Researcher: The target is a protein-tyrosine-phosphatase from Halobacteria, possibly just one domain of it, and the binder is a minibinder of 67 residues.
Target sequence: MPGDESPSGRPPTSGQPWTVADEDVLVRPFGYVHDEAVVVRVDDREAYIGNVHAADPSAHEHAFAHVLTLTDDPQPSTTHHRPFEDSLDHDAAAFRDAVDTARTLLARDGATLVHCRAGVSRSSAVLATAIAATGDRRFRDALDDVQTARPFAMPNPALVESAVVYLAADADREPNRST
Starting binder sequence: MSLKELLEIAEGLKKFFKENGIDVERILAYETDNKYYLIIFTDDKIYFVNDEGIIDYDEVLERRRKK

The two are predicted to dock like this:
Amino acid sequence: MPGDESPSGRPPTSGQPWTVADEDVLVRPFGYVHDEAVVVRVDDREAYIGNVHAADPSAHEHAFAHVLTLTDDPQPSTTHHRPFEDSLDHDAAAFRDAVDTARTLLARDGATLVHCRAGVSRSSAVLATAIAATGDRRFRDALDDVQTARPFAMPNPALVESAVVYLAADADREPNRST
Amino acid sequence: MSLKELLEIAEGLKKFFKENGIDVERILAYETDNKYYLIIFTDDKIYFVNDEGIIDYDEVLERRRKK
């Protein structure tokens, strides 16, 4: 992160809120990597967001029926592997496949973990999109739920664009859903 | 660019949208390679802003339709 002034008042800990002077403006956390498992329940759903350590059952006490892994390599508890890059030129079809998988898993019994490396970008994009599609909600509202649970969660801008495209296509299949 | 400069851009955009009758609900701000990218959630549409311009939700969909 060149030119980056890492704020000393925003320690890289699980569950810490990241707010900038104005509560309505969020700046993406700087180069954050947490060595412990990040396992955060979103809303009252059996849906969890986490980092790569969340998919290691020796690193924490949560048990998941379904583990959707978005990193390049599967992890010890991975049940579904849908990798794509956290990048501006990511594979949009892979993103759609990940969201479709997340929706399927969220409809099943048992807790679902959606995770990437840091639990910041890819996992928040996939989970927020899946929640929005399933609940017929604005992407902003679904993302707010994820960000309330995990303040560090913030998808990169290309993933937000992919989410917009996904939700528009889903609305065409479900014409009563508001945009 | 510095965090301060990025926040000044975000604040200016909030004012710009407000002056045009659009309430900004949330801004996600990103700095990359001395450039910026903002995603602006409003009571109207989602807007995508970088140093080349502003596009909205409908324009993103239109661009994808033409491919």
């Amino acid at each position: 992160m060149p030119g980056d002034e890492s704020p000393s008042g925003r320690p890289p800990t699980s569950g810490q809120p990241w707010t900038v002077a104005d509560e309505d403006v969020l700046v993406r956390p700087f180069g954050y990597v947490h060595d412990e498992a990040v396992v955060v329940r979103v809303d009252d759903r059996e849906a969890y967001i986490g980092n790569v350590h969340a998919a290691d059952p020796s690193a924490h006490e949560h048990a998941f029926a379904h583990v959707l892994t978005l990193t390049d390599d599967p992890q010890p508890s991975t049940t579904h592997h849908r990798p794509f890059e956290d990048s501006l030129d990511h594979d949009a079809a892979a993103f759609r496949d990940a969201v479709d998988t997340a929706r399927t898993l969220l409809a099943r019994d048992g807790a679902t973990l959606v995770h990437c490396r840091a639990g910041v970008s890819r996992s928040s994009a996939v989970l927020a999109t899946a929640i929005a599609a399933t609940g017929d909600r604005r992407f902003r509202d679904a993302l707010d739920d994820v960000q309330t649970a995990r303040p560090f969660a913030m998808p990169n801008p290309a993933l937000v664009e992919s989410a917009v495209v996904y939700l528009a296509a889903d609305a065409d299949r479900e014409p009563n859903r508001s945009t | 660019m510095s965090l301060k400069e990025l926040l000044e851009i975000a604040e200016g955009l909030k004012k710009f949208f407000k002056e045009n009758g659009i309430d900004v609900e949330r801004i996600l701000a990103y700095e990359t390679d001395n450039k910026y990218y903002l995603i602006i959630f409003t009571d109207d549409k989602i807007y995508f802003v970088n140093d080349e311009g502003i596009i909205d939700y409908d324009e993103v969909l239109e661009r994808r339709r033409k491919k």
The structures here and every shift in binding are computed, not measured. Trial 1 pairs two substitutions: E to H at position 11 and A to N at position 29. E11, on the binder's first helix, sits near the target's D22, a like charge. A29, on the first strand, shares backbone hydrogen bonds with the target's L26 and R28 and packs against its V27. What happens?

Modeller: The pair is predicted to destabilize the complex, so the parent sequence stays as it was. H11 hardly reaches D22. N29 keeps the bond to L26 and the contact with V27 but loses the bond to R28. A polar side chain against V27 may be part of the cost, though the two substitutions aren't separated.

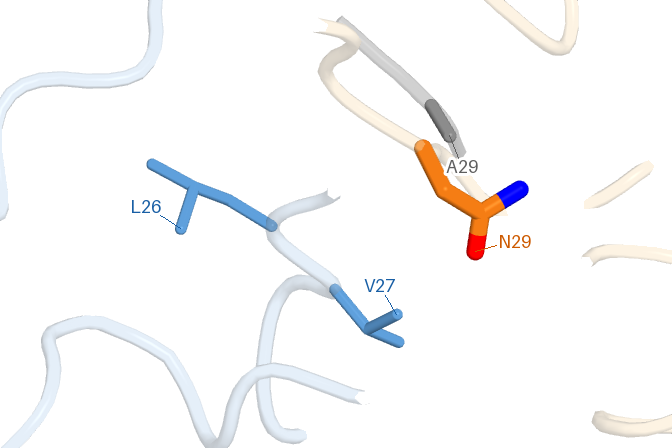
A to N at position 29, near the target's L26 and V27, with the old side chain gray, the new one orange and the target's residues blue. Each close-up shows one of several predicted models, with close polar atoms joined by dashes; only those that persist from model to model count as bonds in the text.

Researcher: Trial 2 combines A to V at position 29, Y to K at position 30 and Y to K at position 57. Y30, on strand 1, lies over the target's R28, M154, P155, N156 and P157 and hydrogen-bonds to the backbone of P155. Y57, on the second helix, rests on the target's V164.

Modeller: Predicted affinity falls steeply, and the parent sequence is unchanged. The model finds no clear placement for the altered side chains, so there are no new contacts to read. Losing the aromatic ring of Y30 from the proline-rich stretch is a plausible factor, but three changes came together.

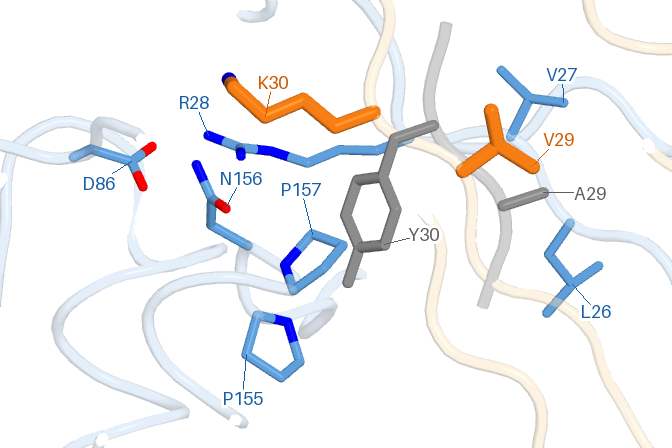
Y to K at position 30 and A to V at position 29, beside the target's R28, P155, N156 and P157.

Researcher: In trial 3, A29 becomes W, and so does L61. L61 is on helix 2, against the target's V164, V165 and A168.

Modeller: This is predicted to destabilize the complex, and neither substitution is kept. The model places neither tryptophan with confidence. Both are much larger than the residues they replace, so crowding is a fair guess, but the contacts can't confirm it.

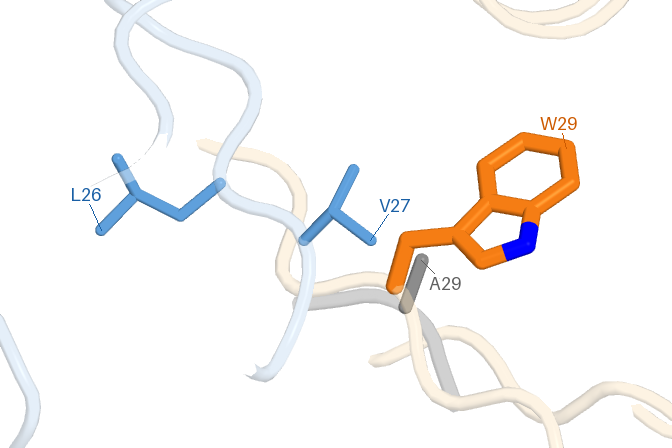
A to W at position 29, next to the target's L26 and V27.

Researcher: Trial 4 has R to K at position 26, Y to H at position 37 and L to I at position 61. R26, on strand 1, packs on the target's L26 and forms a salt bridge with its D144. Y37, on strand 2, packs on the target's P157.

Modeller: Predicted affinity rises, and all three substitutions enter the parent sequence. K26 keeps both of the old contacts and adds a hydrogen bond to the target's Q147. H37 still meets P157, while I61 now touches only A168. Elsewhere, the binder's R65 gains a salt bridge with the target's D172. The added polar contacts probably help, but no single change can claim the gain.

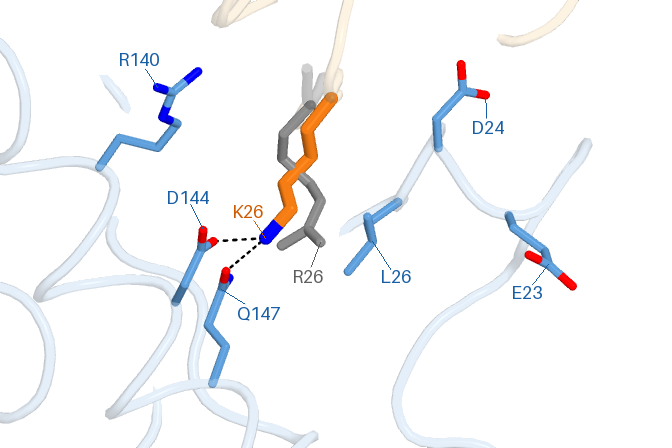
R to K at position 26, facing the target's D144 and Q147.

Researcher: Trial 5 takes E11 again, now to K, along with T to I at position 32. E11 still sits near the acidic D22 of the target, and T32, on strand 1, has no steady contact.

Modeller: The pair is predicted to stabilize the complex, so both are carried forward. I32 packs on the target's L88 and P157, giving a hydrophobic side chain hydrophobic neighbours. K11 makes no steady contact of its own, though it does remove the like charge near D22. How much each contributes is unknown.

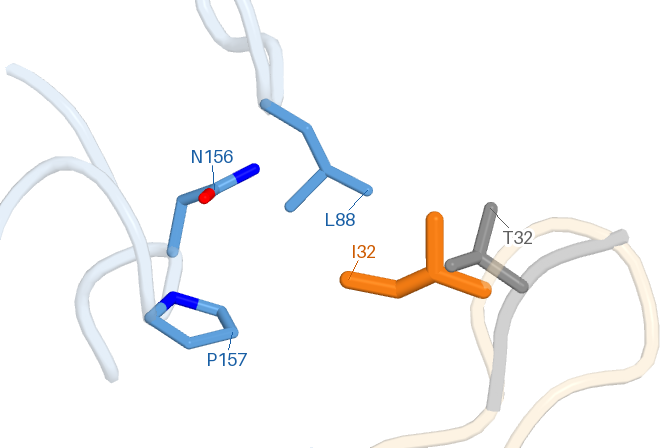
T to I at position 32, beside the target's L88, N156 and P157.

Researcher: Trial 6 is L to Y at position 28 with F to I at position 48. L28, on strand 1, packs on the target's L26 and M154. F48, on strand 3, packs on its V160 and E161.

Modeller: Predicted affinity drops sharply; the parent sequence stands. Y28 does gain contacts, packing on the target's W18 as well and hydrogen-bonding to Q147, and I48 reaches P157 and V160. Meanwhile K26 loses its salt bridge with D144, and Y30 comes away from P155. The new contacts seem not to repay those losses.

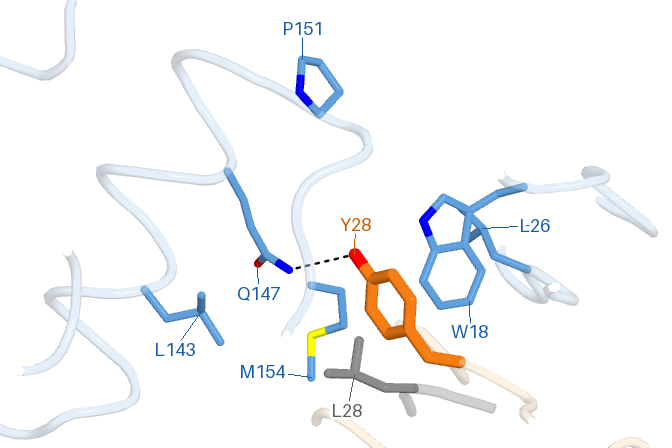
L to Y at position 28, among the target's W18, L26, Q147 and M154.

Researcher: For trial 7, I39 becomes H and V60 becomes T. I39, on strand 2, packs on the target's P157 and V160; V60, on helix 2, packs on its E161.

Modeller: Together they are predicted to destabilize the complex badly, and neither is kept. The model gives no reliable position for either new side chain. A polar histidine suits the hydrophobic P157 and V160 poorly, which may explain some of the loss.

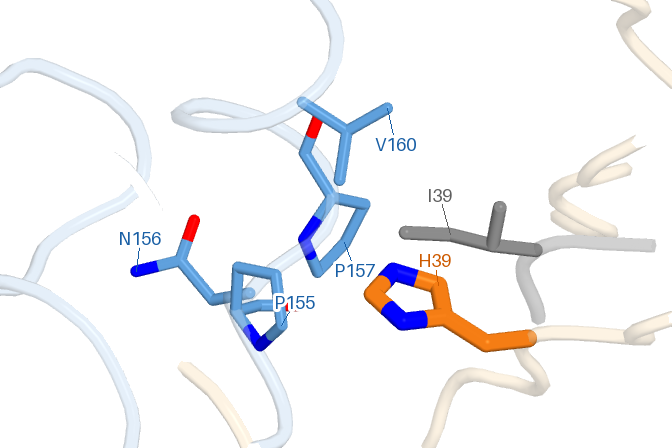
I to H at position 39, near the target's P157 and V160.

Researcher: Trial 8 puts E at position 30 in place of Y, and S at position 60 in place of V. Y30 currently covers the target's R28, M154, P155 and P157, with its hydrogen bond to the backbone of P155.

Modeller: The predicted loss is large, and the parent sequence holds. E30 forms a salt bridge with R28 and still touches P157, but its contacts with M154 and P155 are gone. S60 has no steady contact, and the whole binder shifts in the model. One new salt bridge apparently can't replace what the tyrosine's broad ring covered.

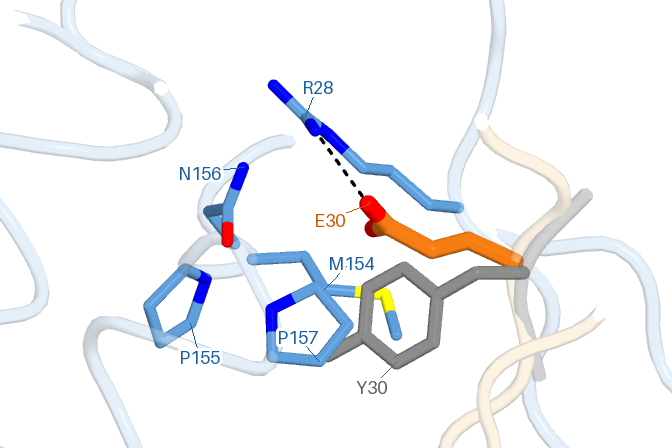
Y to E at position 30, facing the target's R28, M154, P155 and P157.

Researcher: Trial 9 has three substitutions: Y to I at position 30, I to F at position 39 and F to Y at position 48. All three old residues sit on the hydrophobic side of the interface, with the contacts already described.

Modeller: Predicted affinity falls by a wide margin, and none of them is adopted. The modelled pose is too uncertain to show what replaces the old contacts. Isoleucine is hydrophobic but lacks an aromatic ring and a hydroxyl, so the loss of Y30 may matter here; the other two changes could matter as well.

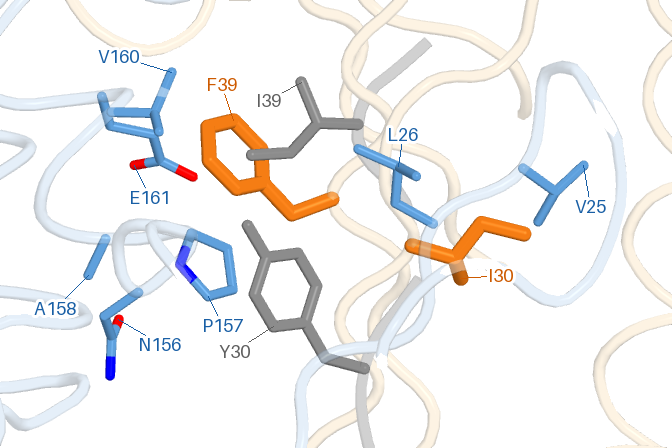
Y to I at position 30 and I to F at position 39, laid onto the earlier pose near the target's P157 and V160.

Researcher: Trial 10 changes I to W at position 27 and A to F at position 29. I27, on strand 1, pairs through its backbone with the target's D24 and L26 and packs on its V25.

Modeller: The complex is predicted to be less stable, and the parent sequence remains. W27 loses its backbone pairing and only grazes D24. F29 keeps its backbone bonds to L26 and R28 and packs on V25. The bulk of W27 may disturb the strand pairing, though F29 can't be cleared of blame.

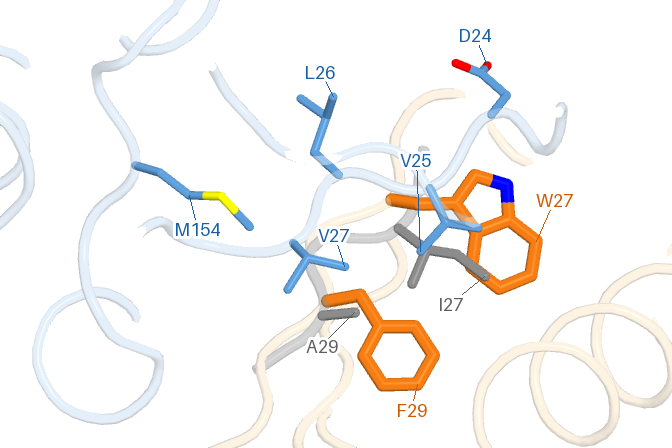
A to F at position 29 and I to W at position 27, beside the target's D24, V25 and L26.

Researcher: In trial 11, L28 becomes R, E31 becomes W and R64 becomes D. L28 packs on the target's L26 and M154, E31 has no steady contact, and R64, on helix 2, packs on the target's V165.

Modeller: This trio is predicted to destabilize the complex strongly, so nothing carries over. No trustworthy placement emerges for the new side chains. Putting a charge where L28 met hydrophobic residues is one likely problem among three changes.

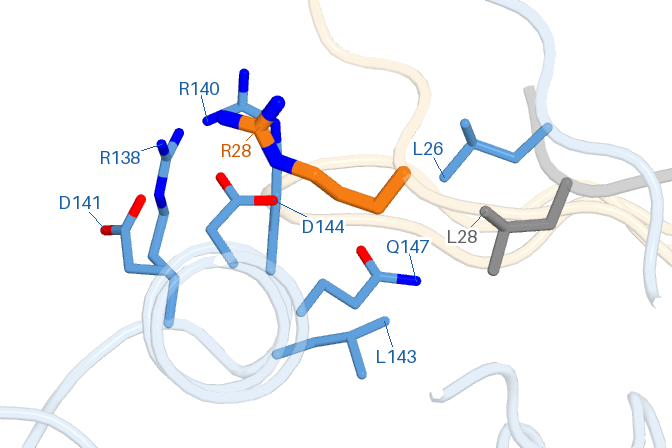
L to R at position 28, laid onto the earlier pose near the target's L26, D144 and Q147.

Researcher: Trial 12 is I to R at position 55 with Y to K at position 57. I55, on strand 4, has no steady contact, and Y57 packs on the target's V164.

Modeller: Predicted affinity rises, and both substitutions join the parent sequence. R55 forms a salt bridge with the target's E161, a sensible match of opposite charges. K57 still packs on V164, so that contact doesn't need an aromatic ring.

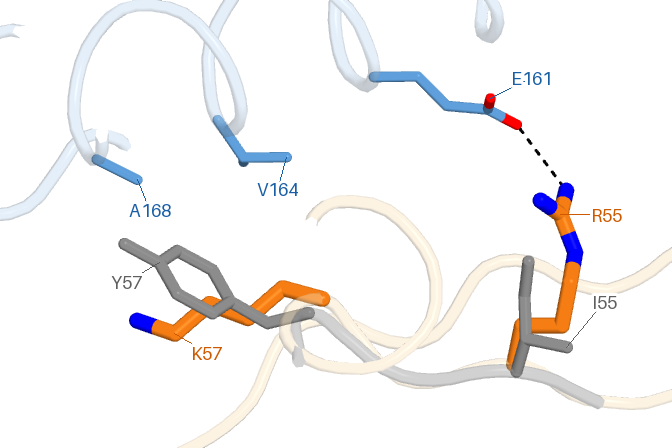
Y to K at position 57 and I to R at position 55, near the target's E161 and V164.

Researcher: Trial 13 tries Y to V at position 30 and F to L at position 48. Y30 touches N156 again besides its other contacts, and F48 now reaches the target's V160, E161 and V164.

Modeller: The pair is predicted to be strongly destabilizing, and the parent sequence is kept. Neither new residue has a clear modelled position. Both are smaller than the aromatic residues they replace, so lost contact area is a reasonable inference.

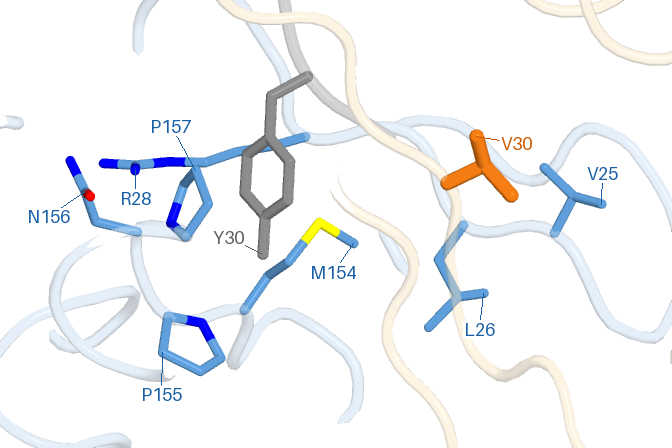
Y to V at position 30, laid onto the earlier pose near the target's R28, M154, P155 and P157.

Researcher: Trial 14 has Y to V at position 30 once more, now with I to T at position 39 and R to H at position 64. R64 currently forms a salt bridge with the target's E161, hydrogen-bonds to its S162 and packs on V165.

Modeller: Again predicted affinity falls heavily, and all three are dropped. The model leaves their placement unresolved. The shared loss of Y30 fits both results, but the partners differ and neither trial isolates it.

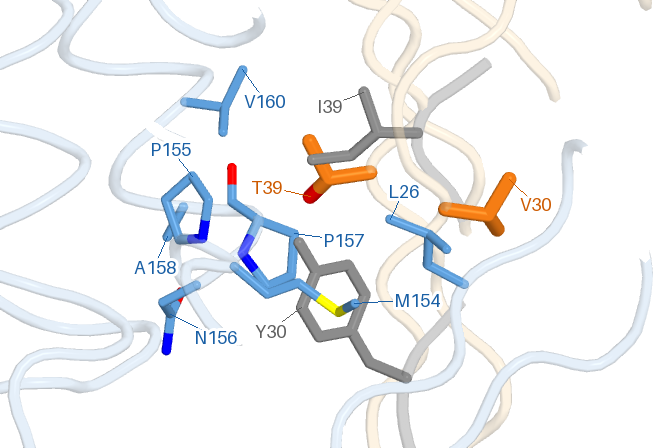
Y to V at position 30 and I to T at position 39, laid onto the earlier pose near the target's P155, P157 and V160.

Researcher: Trial 15 moves to helix 1, with L to V at position 3 and L to K at position 7. L3 packs on the target's T19 and V27, and L7 on its A21.

Modeller: A large destabilization is predicted, so both leucines stay. No confident new contacts appear. A charged lysine in place of L7 beside the small, nonpolar A21 is a plausible cause, with the role of V3 left open.

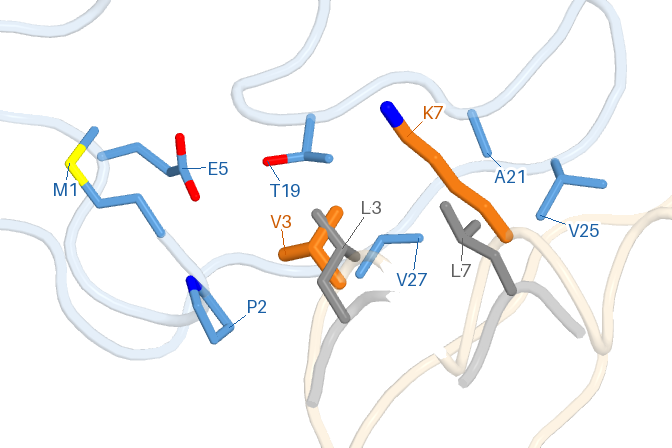
L to K at position 7 and L to V at position 3, laid onto the earlier pose near the target's T19, A21 and V27.

Researcher: Trial 16 returns position 37 from H to Y and changes D to K at position 43. H37 packs on the target's P157. D43, in a loop, uses its backbone to hydrogen-bond to the target's R138.

Modeller: Predicted affinity is essentially unchanged, and the parent sequence keeps H37 and D43. Y37 packs on L88 as well as P157, and K43 keeps the bond to R138, as might be expected of a bond made by the backbone.

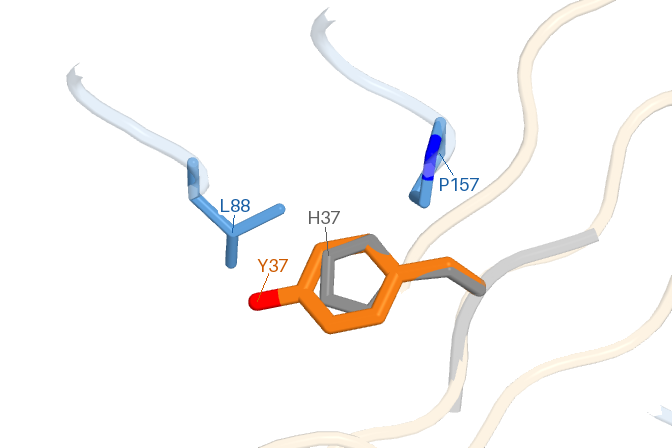
H to Y at position 37, against the target's L88 and P157.

Researcher: Trial 17 combines V to Y at position 24, I to F at position 39 and R to Q at position 64. The binder's V24, in a loop, only grazes the target's D24; I39 and R64 keep the contacts described earlier.

Modeller: The complex is predicted to be far less stable, and the parent sequence stands. Y24 gains a hydrogen bond to the target's D24, and F39 still packs on P157 and V160. Q64 keeps V165 but loses E161 and S162, as expected when a charged side chain becomes neutral. K26 also loses D144, and Y30 its bond to P155.

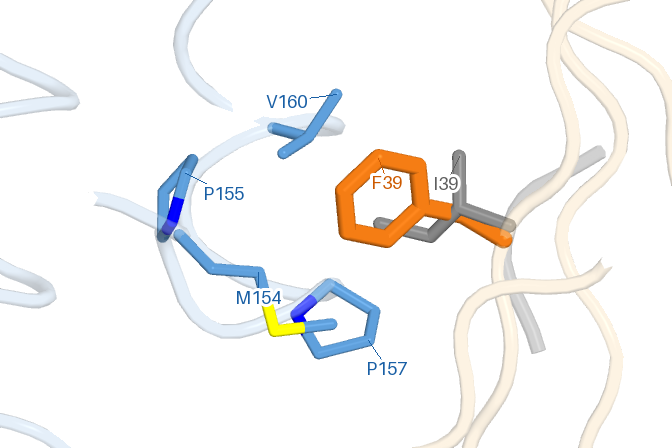
I to F at position 39, near the target's P155, P157 and V160.

Researcher: Which sequence is the overall best?

Modeller: The parent sequence set in trial 12, with K11, K26, I32, H37, R55, K57 and I61. Its predicted affinity is far above that of the starting design.
Final binder sequence: MSLKELLEIAKGLKKFFKENGIDVEKILAYEIDNKYHLIIFTDDKIYFVNDEGIRDKDEVIERRRKK

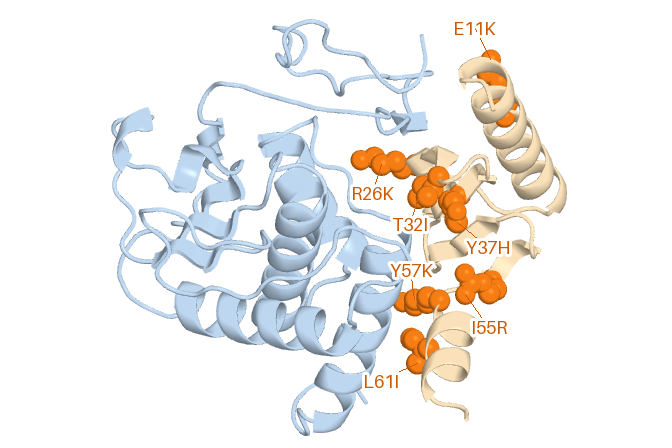
The whole final complex, with the target pale blue, the binder pale orange and the side chains that differ from the start shown as orange spheres.

Researcher: So what does this target want from a binder?

Modeller: The predictions favor a hydrophobic core edged with matched charges. Y30 looks central: K, E, I and V all coincide with large losses, so keep a tyrosine over M154 through P157, remembering that other residues changed each time. The same caution applies to I39 and F48, where every replacement tried came with a large loss, and to L28, L3 and L7. Hydrophobic side chains belong at all of these, and I32 adds another against L88 and P157.

At position 29, stay small: N, V, W and F all appear in losing trials. I27 should keep its backbone pairing with the target's strand.

Around that core, place positive charges by the target's acidic residues: K14 by D24, K26 by D144, R55 and R64 by E161, and R65 by D172. E25 answers the target's R140. Avoid acidic side chains near D22, and charged or polar ones against the hydrophobic patch. Positions 37 and 57 look more forgiving, since each keeps its main contact with either residue modelled there.